# Trying replacements in a nanobody against a UPF0102 protein

An arginine juts from a helix at this site, with other arginines nearby and leucines and valines alongside. The target is UPF0102 protein H0V19_06095 from Actinomycetota, and the binder is a nanobody. All structures and changes in binding here come from computation, not experiment.

Target sequence: MTSTTNRLGRAGEELAARHLERAGYTIVARNWRVTLEGLRGELDIVARDGDALVFCEVKTRRGATLGDEPLAAVTGSKQRQLRRLVGLYLAREGAGAAEVRFDVVGVSWPAGGGAADLVHLRGAF

Starting nanobody: QVQLVESGGGLVQVGGSLRLSCVVSGSGVKLYLIGWYRQAPGKRREMVADILFGSFIDYAGSVKGRFTISRDNAKKTSYLQMNNVKPEDTGVYYCRLESRGSYWGQGTQVTVSS

This is the structural model for those sequences.
């Protein structure tokens, strides 16, 4: 059984993936998960944008606009975790990318219903 | 296949310096996630310094400002420069590589004399 939060998260990630494709990205992987001793986590979306390999973190919220606040919420701790996961991804998947980039996509679901609001920050960190 | 060999340990005076080396061997190995850990007698192994993707570095609070980690990808070697050492730095120092699997070296003993 899936909670409402899980459904919104999956819906937000799907919207992010479709947005990236419309922007010309090619999706390479989604929900790439690591469960190793001392390193656990997940890469939401891995995509190519030309020669760049892009790791996109998807942030989903309800009842709030996405202004600058949601995009600024990727903490230093989370950034370090993502850099560990990316290092492992590159080692395991053999992706010798000439350039690596981190994007953030924020998806906000209005409280009164209606279409989600989406903001895409290229090179967020 | 993949082997990590630490060297450079030994006896060092309080306030002195020591440089540890970790040579990685193995075909096709990449040093994206390499770091140093240590274990003092009777204590758990703890992280000392890690190199993260994009050349970001994470240090344990107890060594920040005194130790410097570096990496030479061409030589497949990581270094740990230990300056202003303290008695609490005594222990066995291990390098660790996360790649296709988790790899550890055999360790090198560092003893800080008072």
């Amino acid at each position: 059984m899936t909670s409402t939060t899980n459904r919104l998260g999956r819906a937000g990630e799907e919207l992010a993936a479709r947005h990236l494709e419309r922007a010309g990205y090619t999706i390479v992987a989604r929900n790439w998960r690591v469960t190793l001793e001392g390193l656990r986590g997940e890469l939401d979306i891995v995509a190519r944008d030309g020669d760049a390999l892009v790791f996109c973190e998807v942030k989903t919220r309800r009842g709030a606009t996405l202004g600058d606040e949601p995009l600024a919420a990727v903490t230093g701790s989370k950034q370090r975790q993502l850099r560990r996961l990316v290092g492992l991804y590159l080692a395991r998947e053999g992706a010798g990318a000439a350039e690596v980039r981190f994007d953030v996509v924020g998806v906000s679901w209005p409280a009164g219903g209606g279409a989600a609001d989406l903001v895409h920050l290229r090179g967020a960190f | 296949q993949v082997q990590l060999v630490e060297s450079g340990g030994g006896l060092v005076q309080v306030g002195g310096s020591l440089r540890l080396s970790c040579v990685v061997s193995g075909s096709g190995v990449k040093l994206y996630l390499i770091g140093w850990y240590r274990q003092a007698p009777g204590k758990r192994r703890e992280m000392v310094a890690d190199i993260l993707f994009g050349s970001f570095i994470d240090y344990a609070g107890s060594v920040k400002g005194r130790f410097t980690i570096s990496r030479d990808n061409a030589k497949k070697t990581s270094y740990l420069q230990m300056n202003n050492v303290k008695p609490e730095d005594t222990g066995v120092y291990y390098c660790r590589l996360e790649s296709r699997g988790s790899y550890w070296g055999q360790g090198t003993q560092v003893t800080v004399s008072s």

Residues are numbered sequentially along each chain, not by an antibody scheme. Every replacement is in the binder, and each trial is compared with the baseline, the best design so far. The first baseline is the starting nanobody, which has no reliably modelled position on the target.

## Trial 1: F53E

Q: What happens when F53E puts an acid in place of a CDR2 ring?

A: The design ranks lower, and the baseline stays. Neither version docks convincingly, so contacts cannot explain the drop.

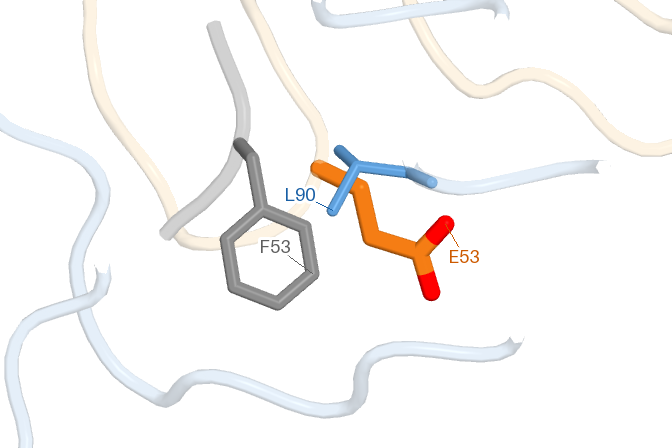
F53E near target L90, with the old side chain gray, the new one orange and target residues blue. The close-ups each come from a single predicted structure, whose polar contacts are dashed; some don't hold up in repeat predictions, and the text doesn't count them.

## Trial 2: E98I

Q: How does E98I, which removes a charge from CDR3, fare?

A: It ranks far higher and becomes the baseline. The nanobody now has a credible pose, with I98 against target L39. A hydrophobic side chain probably suits this leucine better than a carboxylate that is costly to bury.

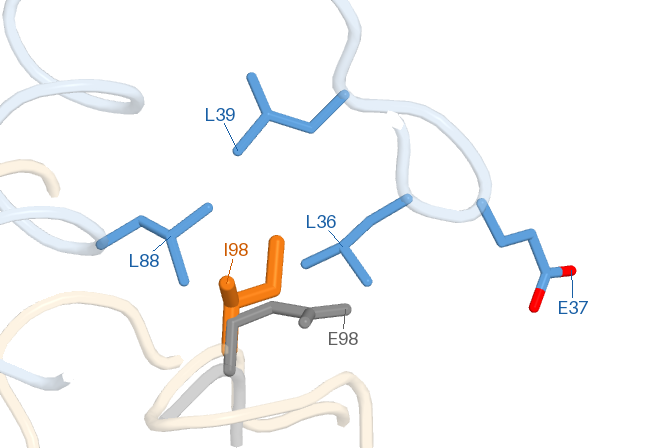
E98I with target L36, E37, L39 and L88.

## Trial 3: F53N + G101F + S102D

Q: What comes of F53N in CDR2 with G101F and S102D in CDR3?

A: Predicted affinity is much higher, and all three carry forward. N53 keeps the ring's contacts with target L90 and V100 but gives up those with R83, V86 and G87. Binder F101 and D102 only graze the target near L36, much as their predecessors did.

The nanobody also shifts. Its Y32 gains target G87 and A91, and its M47 meets target R80, while its D50 loses a salt bridge to target R84. No single replacement can take the credit.

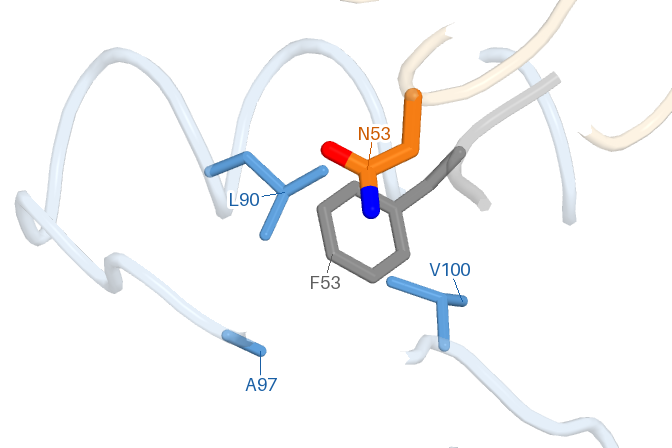
F53N with target L90, A97 and V100.

## Trial 4: N53D

Q: Does N53D, which keeps the shape but adds a charge, matter?

A: Yes, it ranks far lower, and no dependable pose remains. N53 lies against target L90 and V100, nonpolar neighbors that likely offer a carboxylate nothing in return for lost water.

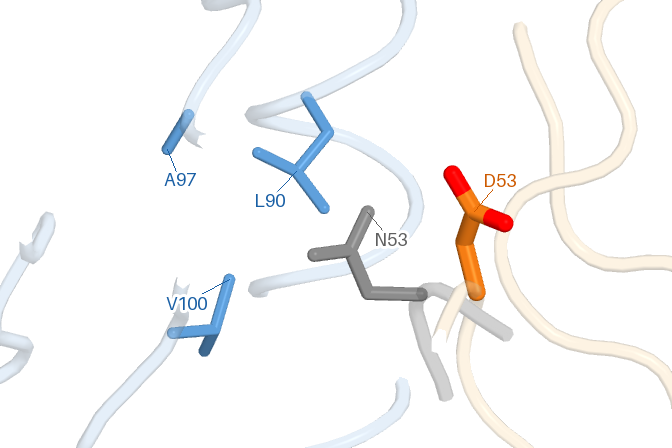
N53D with target L90, A97 and V100.

## Trial 5: Y32V + I51W + F101L

Q: What follows from Y32V + I51W + F101L, one in each CDR?

A: The set is predicted to destabilize the complex greatly. The pose becomes uncertain. Binder Y32 covers target G87, L90 and A91 in the baseline, whereas I51 and F101 hardly reach the target. Losing the ring may matter, as may crowding by tryptophan, but the effects cannot be separated.

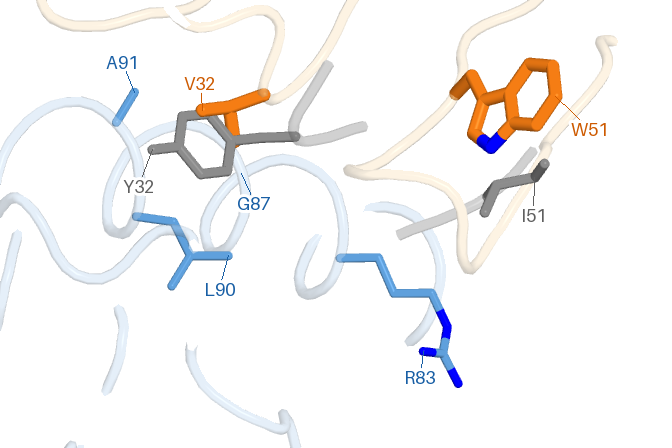
Y32V and I51W with target R83, G87, L90 and A91.

## Trial 6: Y32N + I98L

Q: Where does Y32N + I98L leave the design?

A: Far lower in rank. N32 touches the same target residues as tyrosine. L98 keeps target L39 and R84 but loses G87 and L88, suggesting that isoleucine's branching fits better, though the smaller, polar N32 could also contribute.

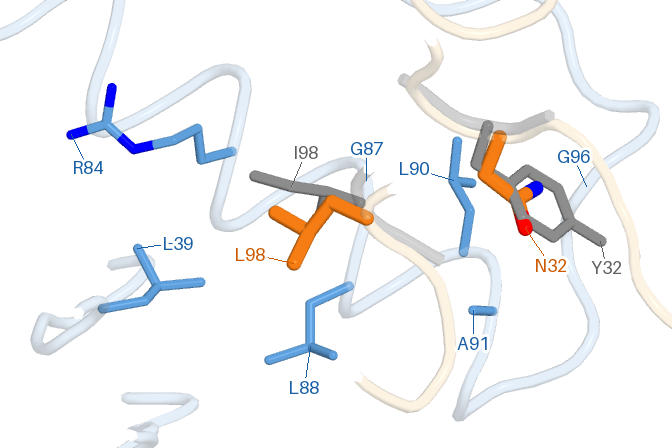
I98L and Y32N with target L39, R84, G87, L88, L90 and A91.

## Trial 7: I98F

Q: What does a ring do in CDR3, with I98F?

A: Predicted affinity is much lower. I98 nestles among target L39, R84, G87 and L88, while the F98 variant cannot be placed with confidence. This spot seems to select for shape as well as hydrophobicity.

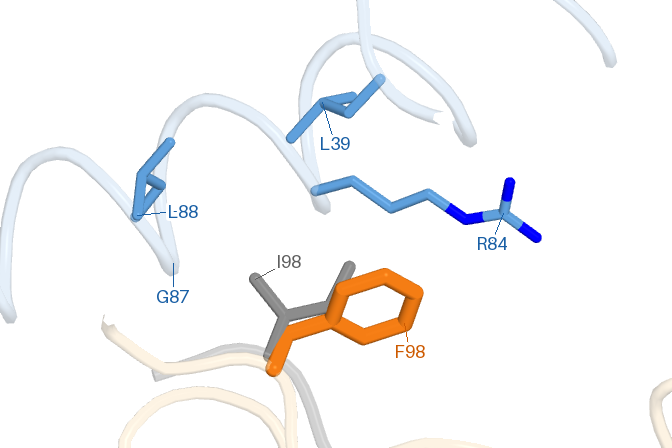
I98F with target L39, R84, G87 and L88.

## Trial 8: N53M + F101L

Q: How do two flexible nonpolar side chains, N53M + F101L, compare?

A: They rank far lower. The model no longer settles on a pose. Methionine might seem suited to target L90 and V100, which N53 touches, and F101 has only glancing contacts to lose, so the contacts leave this result unexplained.

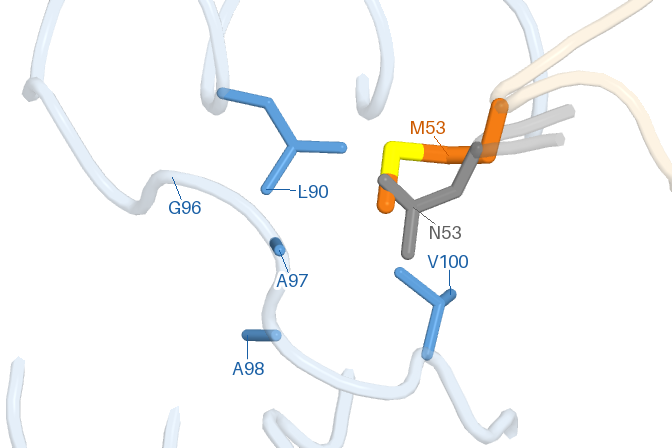
N53M with target L90, A97, A98 and V100.

## Trial 9: L33N + N53W + F56R

Q: What is the effect of L33N in CDR1 with N53W and F56R in CDR2?

A: Together they are predicted to destabilize the complex severely. In a shifted pose, N33 adds a hydrogen bond to the backbone of target R84, and W53 spreads onto target R83, V86 and F102. However, R56 gives up the ring's contact with target F102 and brings positive charge close to R83. Binder D50 also switches its salt bridge from target R83 to R84. Repulsion and rearrangement may outweigh the added contacts.

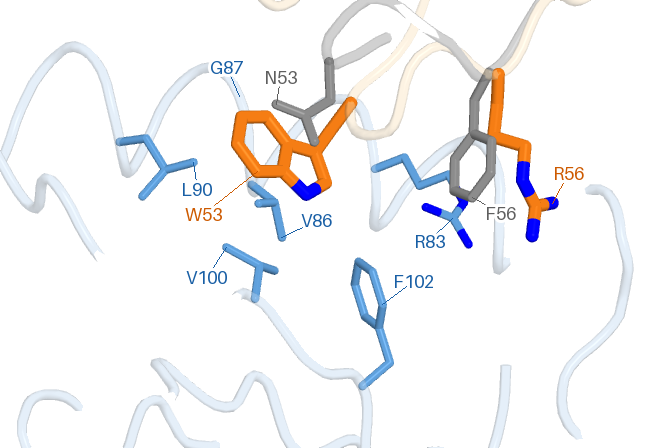
N53W and F56R with target R83, V86, L90, V100 and F102.

## Trial 10: D50N + F56W

Q: How does CDR2 respond to D50N + F56W?

A: The design ranks far lower and loses its defined pose. Neutral asparagine cannot reproduce the salt bridge from D50 to target R83, and tryptophan may be too bulky where F56 meets target F102. Either could be responsible.

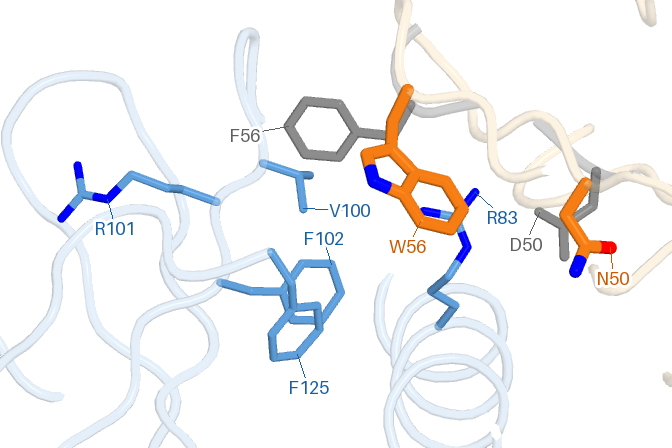
F56W and D50N with target R83, V100 and F102.

## Trial 11: L52I

Q: What does moving a methyl branch, as L52I does, change?

A: Predicted affinity is much lower, with no trustworthy pose. L52 rests against target R83, V86 and F102. Branching nearer the backbone may spoil that fit or disturb CDR2.

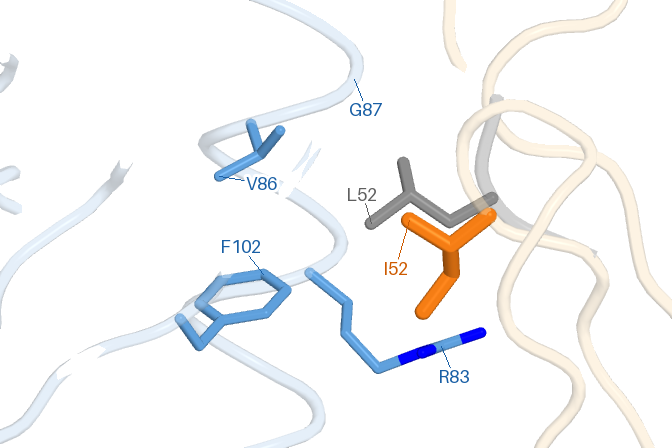
L52I with target R83, V86, G87 and F102.

## Trial 12: F56L + F101L

Q: What if two rings become leucines, through F56L + F101L?

A: The pair ranks higher and forms the new baseline. L56 keeps the backbone hydrogen bond with target R83 and the contact with F102, and adds target V100. L101 sits against target L36, which phenylalanine only brushed. Both leucines plausibly fit more snugly, but neither is tested alone.

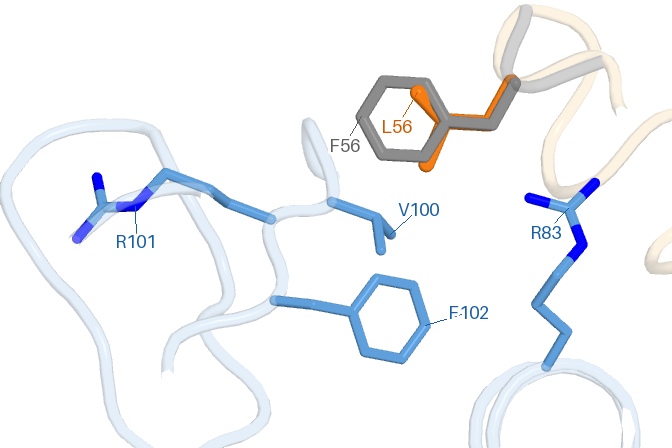
F56L with target R83, V100, R101 and F102.

## Trial 13: L33F

Q: What does enlarging a CDR1 side chain with L33F do?

A: It is predicted to destabilize the complex substantially. F33 leaves target R84 for L39, G87 and L88, the surface that binder I98 uses in the baseline. The pose shifts, and binder Y32 loses target G87 and L90 while M47 loses R80. New polar links to target R84 and E37 apparently do not compensate.

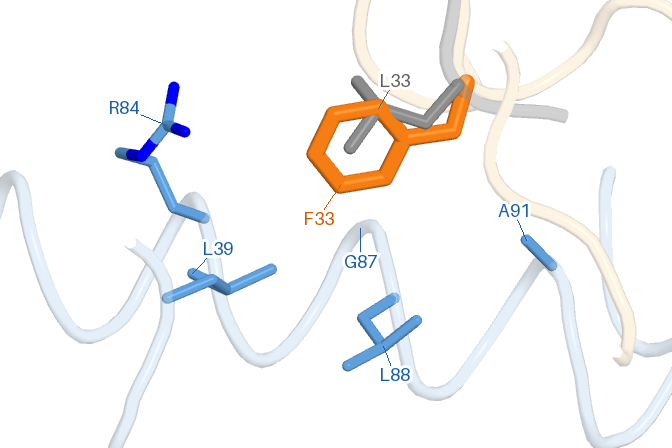
L33F with target L39, R84, G87, L88 and A91.

## Trial 14: L56T

Q: How does the shorter, polar side chain of L56T perform?

A: It ranks far lower, leaving the pose unresolved. Threonine probably cannot cover target V100 and F102 as leucine does.

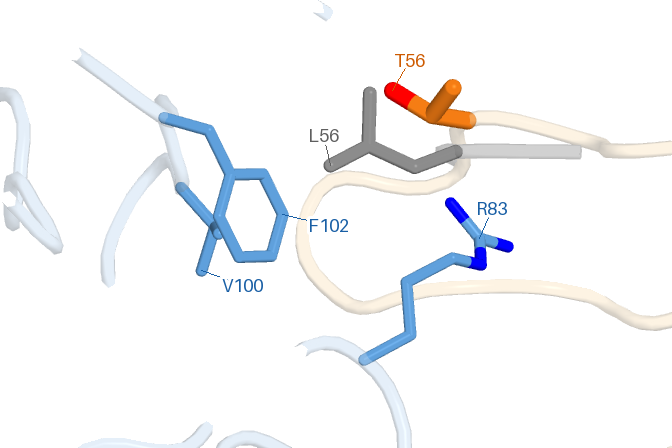
L56T with target R83, V100 and F102.

## Trial 15: S99V

Q: What does S99V bring to the edge of the interface?

A: Much lower predicted affinity. Like serine, valine only skims target L88 and A91. Meanwhile binder I98 loses target L39 and G87, and binder Y32 loses G87, suggesting that the branched residue unsettles its neighbors.

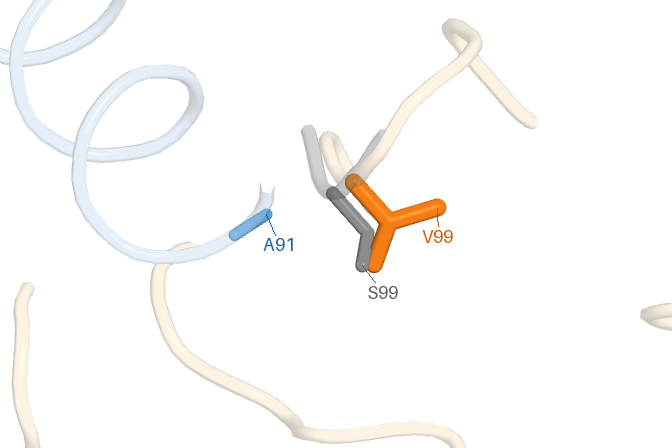
S99V beside target A91.

## Trial 16: D50Y + L52F

Q: What results from adding two rings to CDR2 with D50Y + L52F?

A: The design ranks far lower, with no convincing pose. Tyrosine removes the charge that pairs with target R83, and phenylalanine may overfill the space L52 occupies by target V86 and F102. Their shares of the loss are unknown.

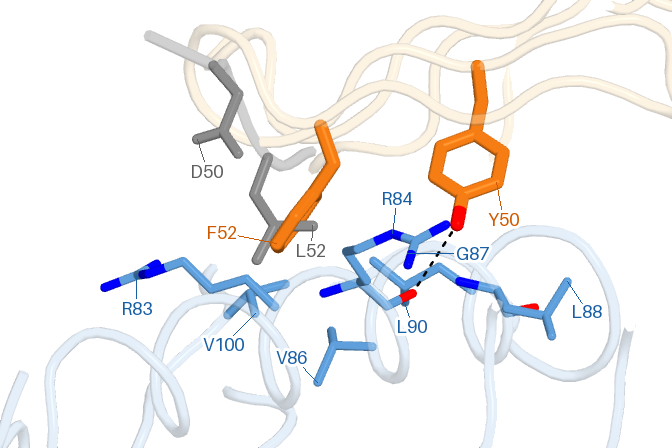
L52F and D50Y with target R83, R84, V86, G87 and L90.

## Trial 17: N53G

Q: And if N53G removes a side chain altogether?

A: This ranks far lower, and the docking becomes unreliable. Glycine has no side chain to lay against target L90 and V100, and it may also loosen the loop.

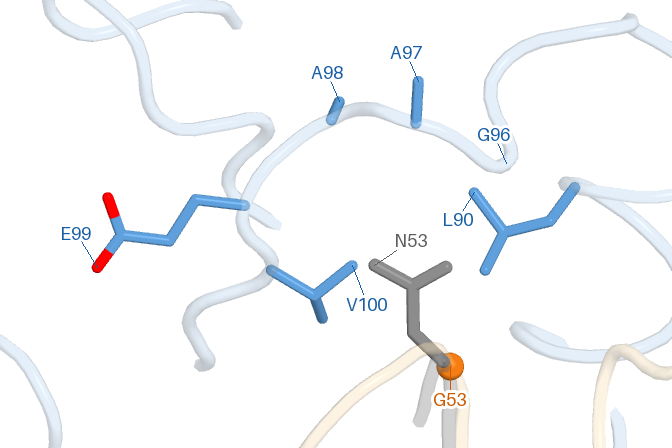
N53G with target L90, A97, A98 and V100.

## What this target wants from a binder

The best design comes from trial 12 and carries F53N + F56L + E98I + G101L + S102D. It ranks far higher than the start and has a confidently modelled interface.

Final nanobody: QVQLVESGGGLVQVGGSLRLSCVVSGSGVKLYLIGWYRQAPGKRREMVADILNGSLIDYAGSVKGRFTISRDNAKKTSYLQMNNVKPEDTGVYYCRLISRLDYWGQGTQVTVSS

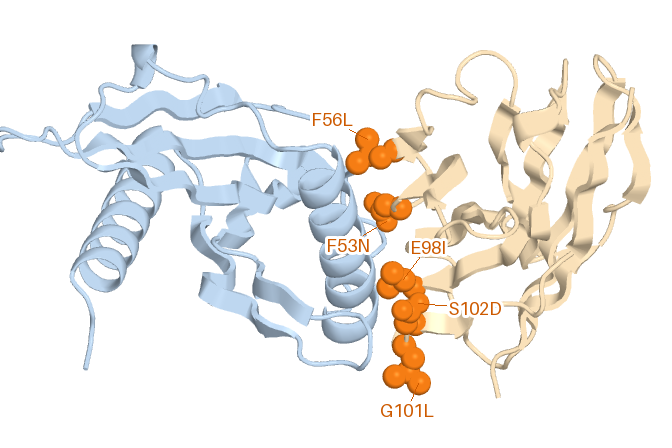
The final complex, with the target pale blue, the binder pale orange and side chains that differ from the start as orange spheres.

The predictions favor closely fitted nonpolar side chains. The clearest case is binder I98, among target L39, R84, G87 and L88. Binder L52 and L56 share target F102, L33 meets target R84, and L101 covers target L36. Binder Y32 lies across target G87, L90 and A91, while the small, neutral N53 is favored beside target L90 and V100.

The favored design also pairs acids with the target's arginines: binder D50 with R83, and binder D58 with R80. Binder D58 is never varied, and D50 changes only in combination, so their importance is inferred from the model.

The predictions argue against an acid or glycine at binder position 53, rings at 33 or 98, and branching next to the backbone at 52, 56 or 99. Added positive charge near target R83 is also suspect. On this surface, they favor precise shape over extra bulk.